The target is a PIN domain-containing protein from Acidobacteriota.

Target sequence: MRTLAFWDTSALVPLCVRQGATPRAIALHKIHDAAVWWAAPVEIASALARLVRMKQLDSSDWSKARKLAKRLADSWSVIQPSNALRAKATQLVERYDLRAADSFQLAAALEWCEDAPQGRVFLTTDRKLREAALLSGFDAKPL

Starting nanobody, numbered sequentially along the chain: EVQLVESGGGLVQAGGSLRLSCVASGIDDFSYVTAWYRQPPGNERDWVATIYFDIIDYADSVKGRFTVSRDNAKNTLYLQMNSLEPEDTATYYCWDLLDNIWGQGTLVTVSS

Computed backbone of the complex, before any changes:
């Protein structure tokens, strides 16, 4: 039986573009449906554009990655922004010395689990964000 | 609605070969990420191989004997199984990442 997990944007990108984390991300997608932060589509688009600028993704693969990201998104549970979520993100930036984007990811995950993270899975390739998720009480699996 | 249908299973002697097919129906295109799994009698489903992007990964137990290919024009995933052993006896399933669906399976029995 599949369970819902929170997927940070860095865990979603390997499903759209071949990266070192791709095999692990595929395995986790088999058993975990995705709860994602509202901004995840923009963050994926940003990551893809950066790969193109760095000449690590050509225009054909870019087009394929965008179509794949849209198709994956059909199944996402999207956590919506709110003033309470933003306030939580502000506290997390300060508490864990996170970048703003990462604090929104963790704040969205805490909103998703209604501040009861025990037994709830958090997926990211970012070491600092993963440590913050562990300290918050999530099951933060390595990717 | 998307469905996966496996075929090509049957009874074969050890050392023999079989080719399995997995046809996707109900859609115009097939997933970029697909896999073969197998379930030996009385056991859990085991991973066999995954095709993703331009890479195919195989379980160690089948490397060199099994080959995966995909025909995107026909929405079909193939598993070519050579040098079959009795331990390869299982129901074989295909899985698609985008729709997260399984086929009904096709039985392969390898006699000694």
């Amino acid at each position: 039986m599949r369970t819902l997990a929170f997927w940070d944007t860095s865990a979603l990108v390997p499903l759209c573009v071949r990266q070192g984390a791709t095999p692990r991300a595929i395995a986790l997608h088999k058993i975990h449906d995705a709860a994602v932060w509202w901004a995840a589509p923009v963050e994926i688009a940003s990551a893809l554009a950066r790969l193109v600028r760095m000449k690590q993704l050509d225009s054909s693969d870019w087009s394929k990655a965008r179509k794949l990201a849209k198709r994956l998104a059909d199944s996402w549970s999207v956590i919506q922004p709110s003033n309470a979520l933003r306030a939580k993100a502000t506290q997390l930036v300060e508490r864990y010395d996170l970048r703003a984007a990462d604090s929104f990811q963790l704040a969205a995950a805490l909103e998703w689990c209604e501040d009861a993270p025990q037994g709830r899975v958090f997926l990211t390739t970012d070491r600092k964000l993963r440590e913050a998720a562990l300290l918050s009480g999530f099951d933060a699996k390595p990717l | 609605e998307v469905q996966l249908v496996e075929s090509g299973g049957g009874l074969v002697q050890a050392g023999g070969s079989l080719r399995l097919s997995c046809v996707a129906s109900g859609i115009d295109d097939f997933s970029y990420v697909t896999a073969w799994y197998r379930q030996p009698p009385g056991n859990e489903r085991d991973w066999v191989a995954t095709i993703y992007f331009d890479i195919i990964d195989y379980a160690d137990s089948v490397k060199g004997r099994f080959t995966v290919s995909r025909d995107n024009a026909k929405n079909t995933l193939y598993l070519q199984m050579n040098s079959l052993e009795p331990e390869d006896t299982a129901t074989y399933y295909c899985w698609d990442l985008l729709d997260n669906i399984w086929g009904q399976g096709t039985l392969v029995t390898v006699s000694s």

All structures here, and every gain, loss or tie in binding, are computed estimates rather than measurements.

## Variant 1: F53L and N100R

With F53L and N100R, the binder's predicted hold on the target loosens. In the starting design, which remains the incumbent, CDR2 Phe53 rests against target Cys16, Val17, Arg18 and Thr22, and CDR3 Asn100 hydrogen-bonds to target Arg2. The variant cannot be placed reliably, but losing the ring and bringing a positive charge near Arg2 are both plausible costs.

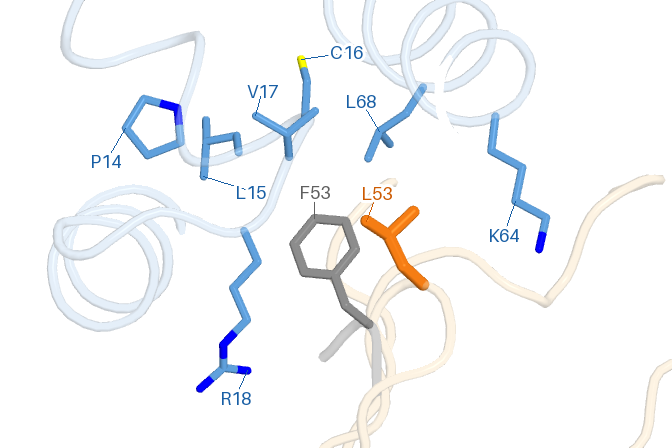
F53L near target Cys16, Val17 and Arg18, with the old side chain gray, the new one orange and target residues blue. Only one of the repeated predictions is pictured each time, with dashes for its possible hydrogen bonds; the description keeps to bonds found in a majority of the models.

## Variant 2: Y32L and L98Y

For the Y32L/L98Y variant, predicted affinity declines sharply. CDR1 Tyr32 and CDR3 Leu98 both touch target Leu68, and Leu98 also reaches Arg71 and Leu72. No dependable pose emerges; moving the aromatic bulk between loops may spoil their shared fit around Leu68.

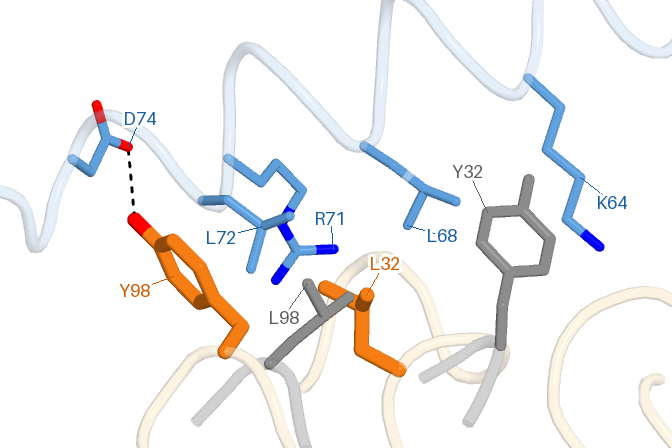
Y32L and L98Y beside target Leu68, Arg71 and Leu72.

## Variant 3: F53Y and D54Y

Set against the incumbent, the F53Y/D54Y variant is predicted to bind far less well. It adds a hydroxyl to the binder's Phe53 ring and replaces Asp54, which grazes target Arg18, with a bulky neutral residue. The pose is uncertain, so crowding and loss of a favorable charge are only possible explanations.

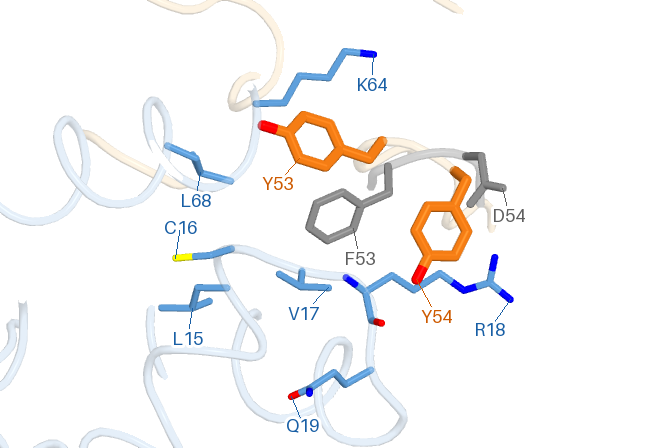
F53Y and D54Y laid onto the earlier pose, near target Cys16, Val17 and Arg18.

## Variant 4: Y32W and D54G

With Y32W and D54G in place, modelled binding is weaker than the incumbent's. The binder gains a larger ring where Tyr32 meets target Leu68 and loses the acid near target Arg18. Glycine may also make CDR2 floppier, but there is no trustworthy pose to show which mutation matters.

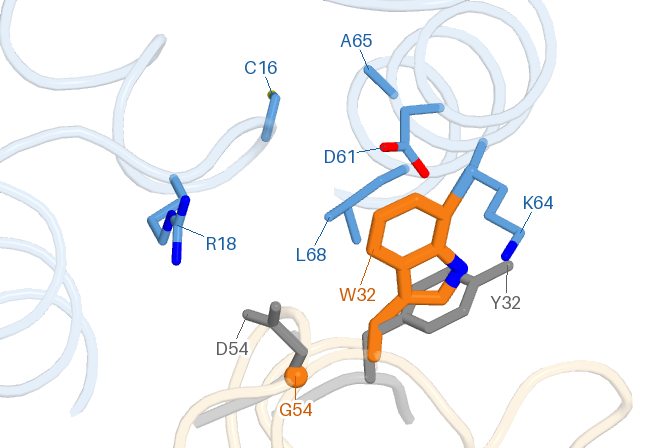
Y32W and D54G with target Arg18, Lys64 and Leu68.

## Variant 5: D29S and N100D

If D29S and N100D are tested together, the variant is expected to come out ahead of the incumbent. CDR1 Asp29 has no stable contact, whereas Ser29 hydrogen-bonds to target Lys64. Asp100 gives up the asparagine's bond to target Arg2 and forms a salt bridge with Arg71, a natural partner for an acid.

The pose also shifts. Binder Tyr32 now hydrogen-bonds to target Asp61 and lies against Lys64, while binder Tyr52 bonds to the Leu15 backbone and leaves Thr22. Binder Val33 and Tyr37 lose target Ile26 and Lys30, respectively. The gain may come from this whole rearrangement, and both mutations carry forward.

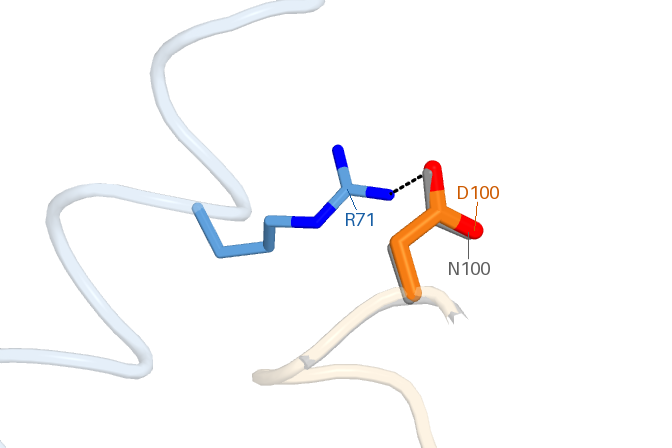
N100D beside target Arg71, with the old binder laid onto the new pose.

## Variant 6: D54T and L97P

With D54T and L97P, the computed hold loosens greatly. In the incumbent's shifted pose, binder Asp54 forms a salt bridge with target Arg18, and Leu97 lies against target Arg71 and hydrogen-bonds to it through the backbone. The variant finds no convincing placement. Threonine cannot supply the charge, and proline may distort the CDR3 backbone.

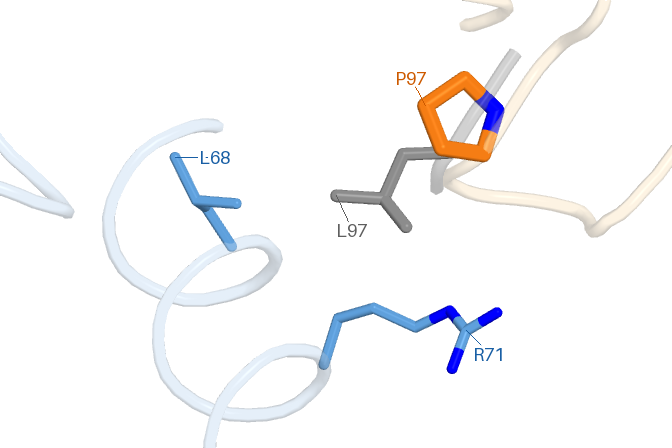
L97P laid onto the earlier pose, near target Leu68 and Arg71.

## Variant 7: Y32E and F53E

For the Y32E/F53E variant, predicted affinity falls steeply. Binder Tyr32 bonds to target Asp61 and covers Lys64 and Leu68, while Phe53 covers Leu15 through Arg18 and Thr22. No reliable pose remains. Despite the basic residues nearby, glutamates probably replace these rings poorly, since they bury less nonpolar surface and one may be repelled by Asp61.

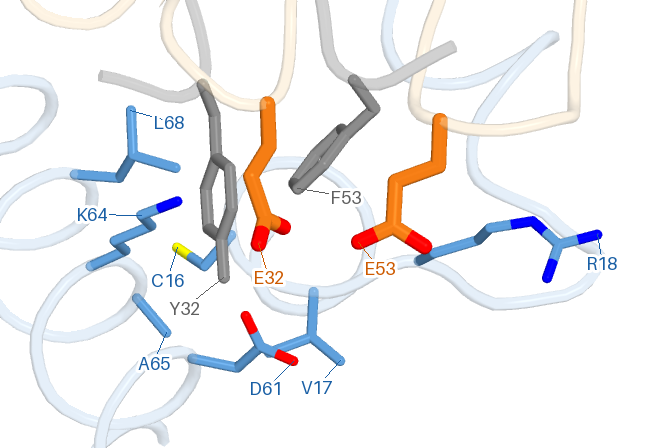
Y32E and F53E among target Val17, Arg18, Asp61, Lys64 and Leu68.

## Variant 8: Y32W and Y52W

Compared with the incumbent, the Y32W/Y52W variant has superior predicted binding. Binder Trp32 gives up tyrosine's hydrogen bonds and lies along target Asp61, Lys64 and Ala65. In CDR2, Trp52 keeps the bond to the target Leu15 backbone and the contacts with Leu15 and Ile26, and now reaches His29 and Leu72. Binder Ile55 loses target Thr22.

The larger rings plausibly fill more space against the helices, and both are kept. Y32W also appears in the weaker variant 4, so its effect may depend on the pose or the accompanying mutation.

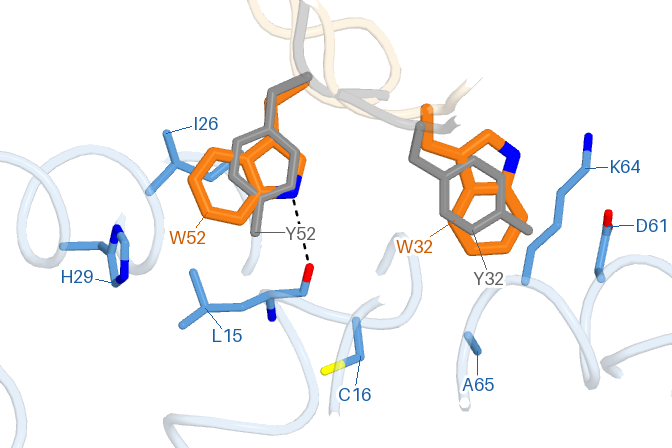
Y32W and Y52W with target Leu15, Ile26, His29, Asp61, Lys64 and Ala65.

## Variant 9: V33Y and D57W

With V33Y and D57W in place, predicted binding is about the same as the incumbent's. CDR1 Tyr33 touches target Leu68, as valine does. In CDR2, Trp57 trades aspartate's salt bridge with target Lys30 for packing against Ile26 and Lys30. The new surface may offset the lost charge pair, and neither mutation is kept.

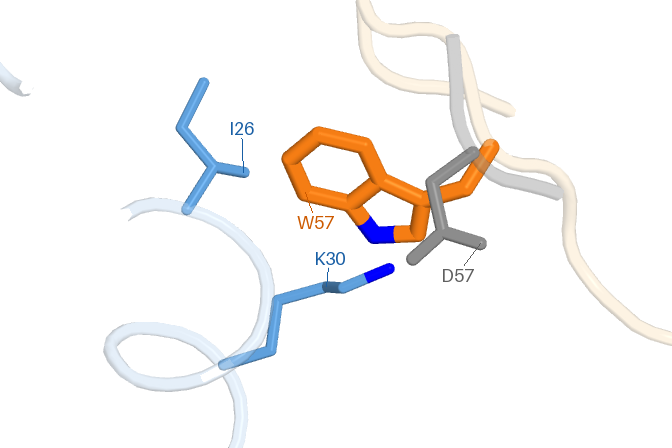
D57W beside target Ile26 and Lys30.

## Variant 10: F53W and D57E

If tested, the F53W/D57E variant is expected to finish far behind the incumbent. Binder Glu57 preserves the salt bridge with target Lys30, and Ile55 regains Thr22. Trp53, however, keeps only target Val17 and Arg18, losing Leu15, Cys16 and Thr22. This suggests that the larger ring cannot settle where phenylalanine sits, although the mutations are not separated.

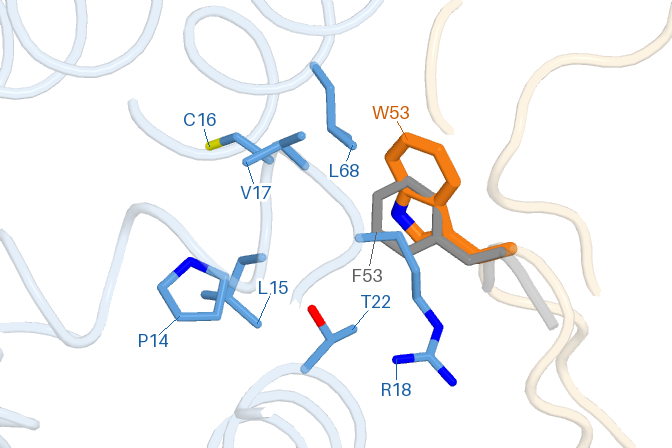
F53W near target Leu15, Cys16, Val17, Arg18 and Thr22.

## Variant 11: D28S and F53L

With D28S and F53L, the modelled grip on the target loosens. CDR1 position 28 makes no lasting contact as either residue. Leu53 touches the same target residues as phenylalanine and adds a backbone hydrogen bond to Arg18, while binder Trp32 gains Cys16 and Ile55 gains Arg18.

However, binder Asp54 loses its salt bridge with Arg18, and Asp100 packs less against Arg71. Those losses, or a looser fit from leucine, may outweigh the gains.

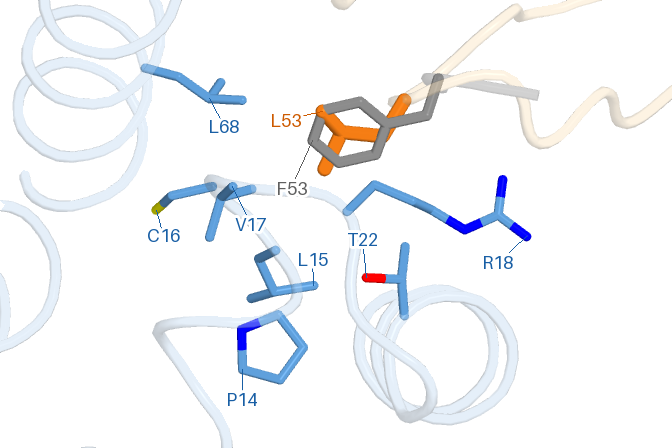
F53L against target Leu15, Cys16, Val17, Arg18 and Thr22.

## Variant 12: D28N and D100T

For the D28N/D100T variant, computed affinity holds steady, and the incumbent stays. Binder position 28 still has no regular partner. Thr100 only brushes target Arg71, where aspartate forms a salt bridge. That bridge therefore seems dispensable in this pose, which cautions against crediting it alone for variant 5.

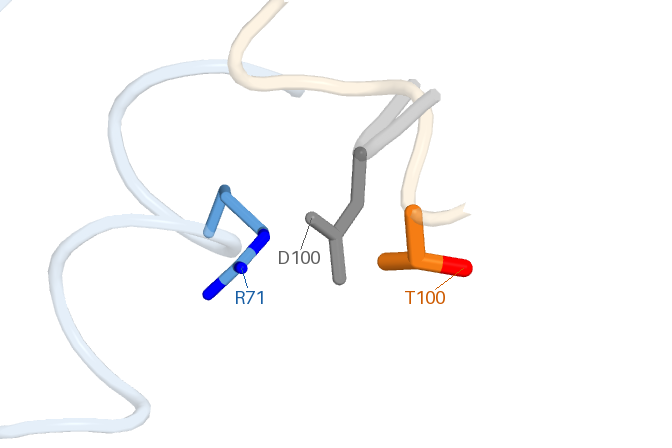
D100T beside target Arg71.

## Variant 13: F53A and D57Y

Set against the incumbent, the F53A/D57Y variant shows greatly inferior predicted binding and no settled pose. Alanine removes the binder's ring from the target's Leu15 to Arg18 stretch, and tyrosine removes the acid facing Lys30. Since variant 9 tolerates an aromatic residue at 57, the missing Phe53 is the likelier cause.

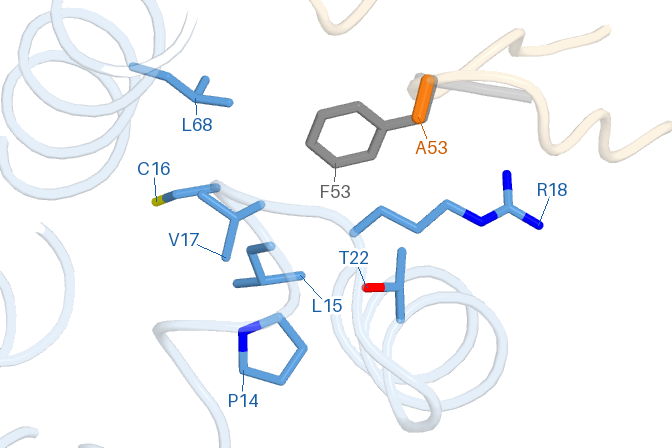
F53A near target Leu15, Cys16, Val17, Arg18 and Thr22.

## Variant 14: L97M and L98V

With L97M and L98V in place, predicted binding is much stronger than the incumbent's. Binder Met97 keeps leucine's packing and backbone hydrogen bond with target Arg71, and Val98 still touches Lys67 and Leu68. These unchanged partners do not explain the gain, though flexible methionine and compact valine may seat CDR3 more comfortably on the helix. Both mutations enter the incumbent.

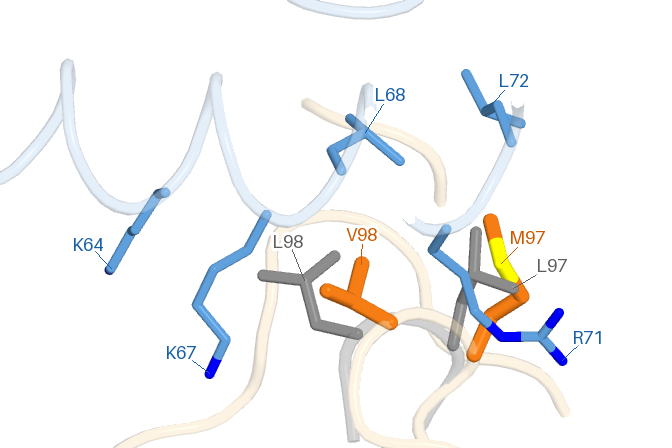
L97M and L98V along target Lys67, Leu68 and Arg71.

## Variant 15: S29M and V33S

If S29M and V33S are tested together, the variant is expected to trail the incumbent by a wide margin. Binder Ser29 by now only skims target Lys64, and Val33 rests against Leu68. Neither replacement holds a contact. Valine and tyrosine both reach Leu68 from position 33, so small, polar serine may leave that hydrophobic residue poorly covered.

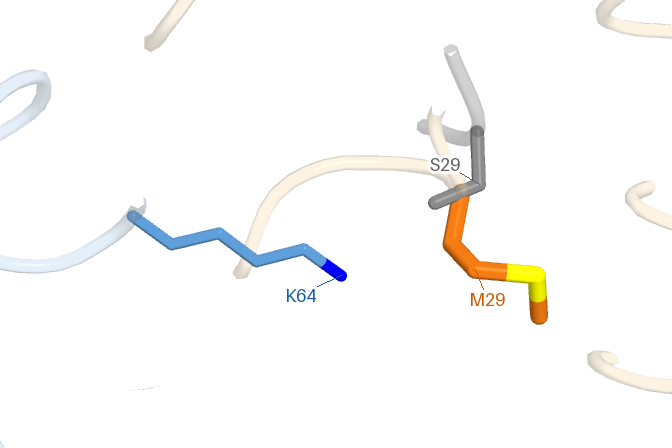
S29M near target Lys64.

## Variant 16: F53Y and D99Q

With F53Y and D99Q, the binder's predicted hold slackens. Tyr53 hydrogen-bonds to the target backbone at Leu15, Cys16 and Val17, but loses phenylalanine's packing with Leu15, Cys16 and Leu68. In CDR3, Gln99 has no stable contact to replace aspartate's salt bridge with target Lys67. The new hydrogen bonds apparently do not repay the combined losses.

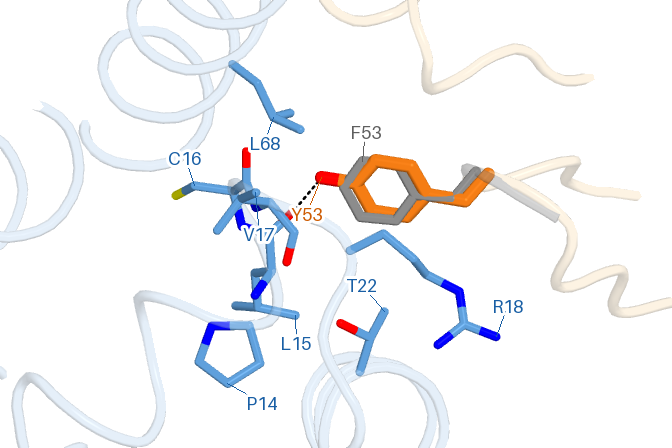
F53Y among target Leu15, Cys16, Val17 and Leu68.

## Variant 17: S29W and I55G

For the S29W/I55G variant, modelled affinity drops substantially. Binder Trp29 finds no steady partner in place of serine's light touch on target Lys64. CDR2 Ile55 sits against target Pro23 and Ile26, whereas glycine merely grazes Arg18.

The pose shifts, with binder Trp52 gaining target Val17, Arg18 and Thr22, and Trp32 losing Asp61, Lys64 and Ala65. Removing a hydrophobic support, adding bulk in CDR1, or both may unseat the binder.

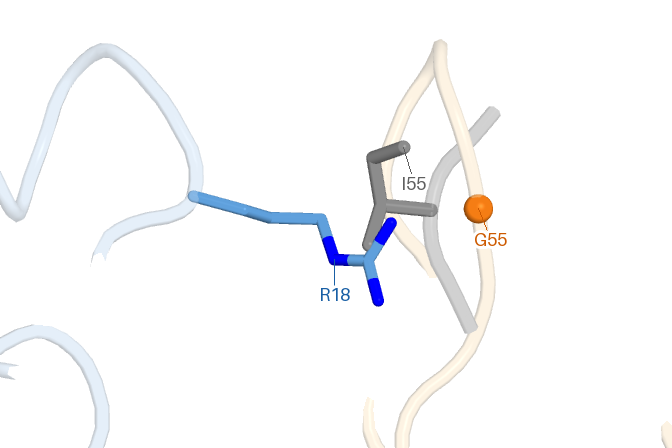
I55G near target Arg18, with the old binder laid onto the new pose.

## The final design and what the target wants

The best design overall is variant 14, which carries D29S, Y32W, Y52W, L97M, L98V and N100D. It is predicted to bind far better than the starting nanobody, with a confidently modelled interface.

Final sequence: EVQLVESGGGLVQAGGSLRLSCVASGIDSFSWVTAWYRQPPGNERDWVATIWFDIIDYADSVKGRFTVSRDNAKNTLYLQMNSLEPEDTATYYCWDMVDDIWGQGTLVTVSS

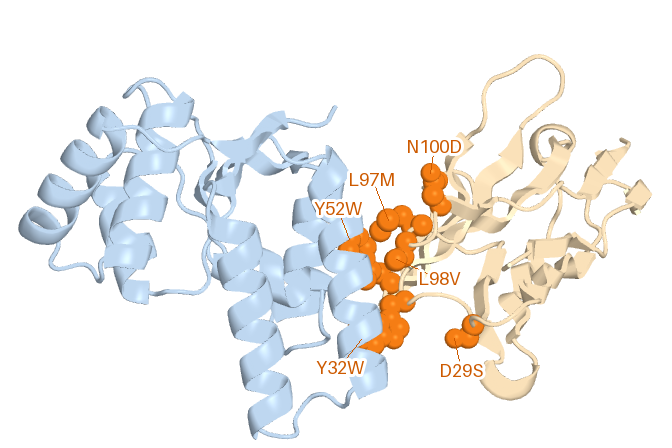
The final complex, with the target pale blue, the binder pale orange and side chains that differ from the start as orange spheres.

The predictions favor an aromatic core of binder Trp32 against the target helix from Asp61 to Leu68, Trp52 between Leu15, Ile26, His29 and Leu72, and Phe53 across Leu15 to Arg18, Thr22 and Leu68. Every variant that replaces Phe53 with a smaller, larger or more polar residue fares worse, though each carries a second mutation.

Around this core, they favor hydrophobic support from binder Val33 on target Leu68, Ile55 on Pro23 and Ile26, Met97 on Arg71, and Val98 on Lys67 and Leu68. Framework Trp47 also lies against target Lys30.

The target's basic residues are met by binder acids: Asp54 pairs with Arg18, Asp57 with Lys30, Asp99 with Lys67 and Asp100 with Arg71. Variants lacking Asp54 or Asp99 fall behind, while those at 57 and 100 appear replaceable in some combinations.

Bearing in mind that all mutations come in pairs, the predictions argue against charges in the aromatic core, proline at binder position 97, stripping the hydrophobic side chains from 33 or 55, and bulky residues at 29.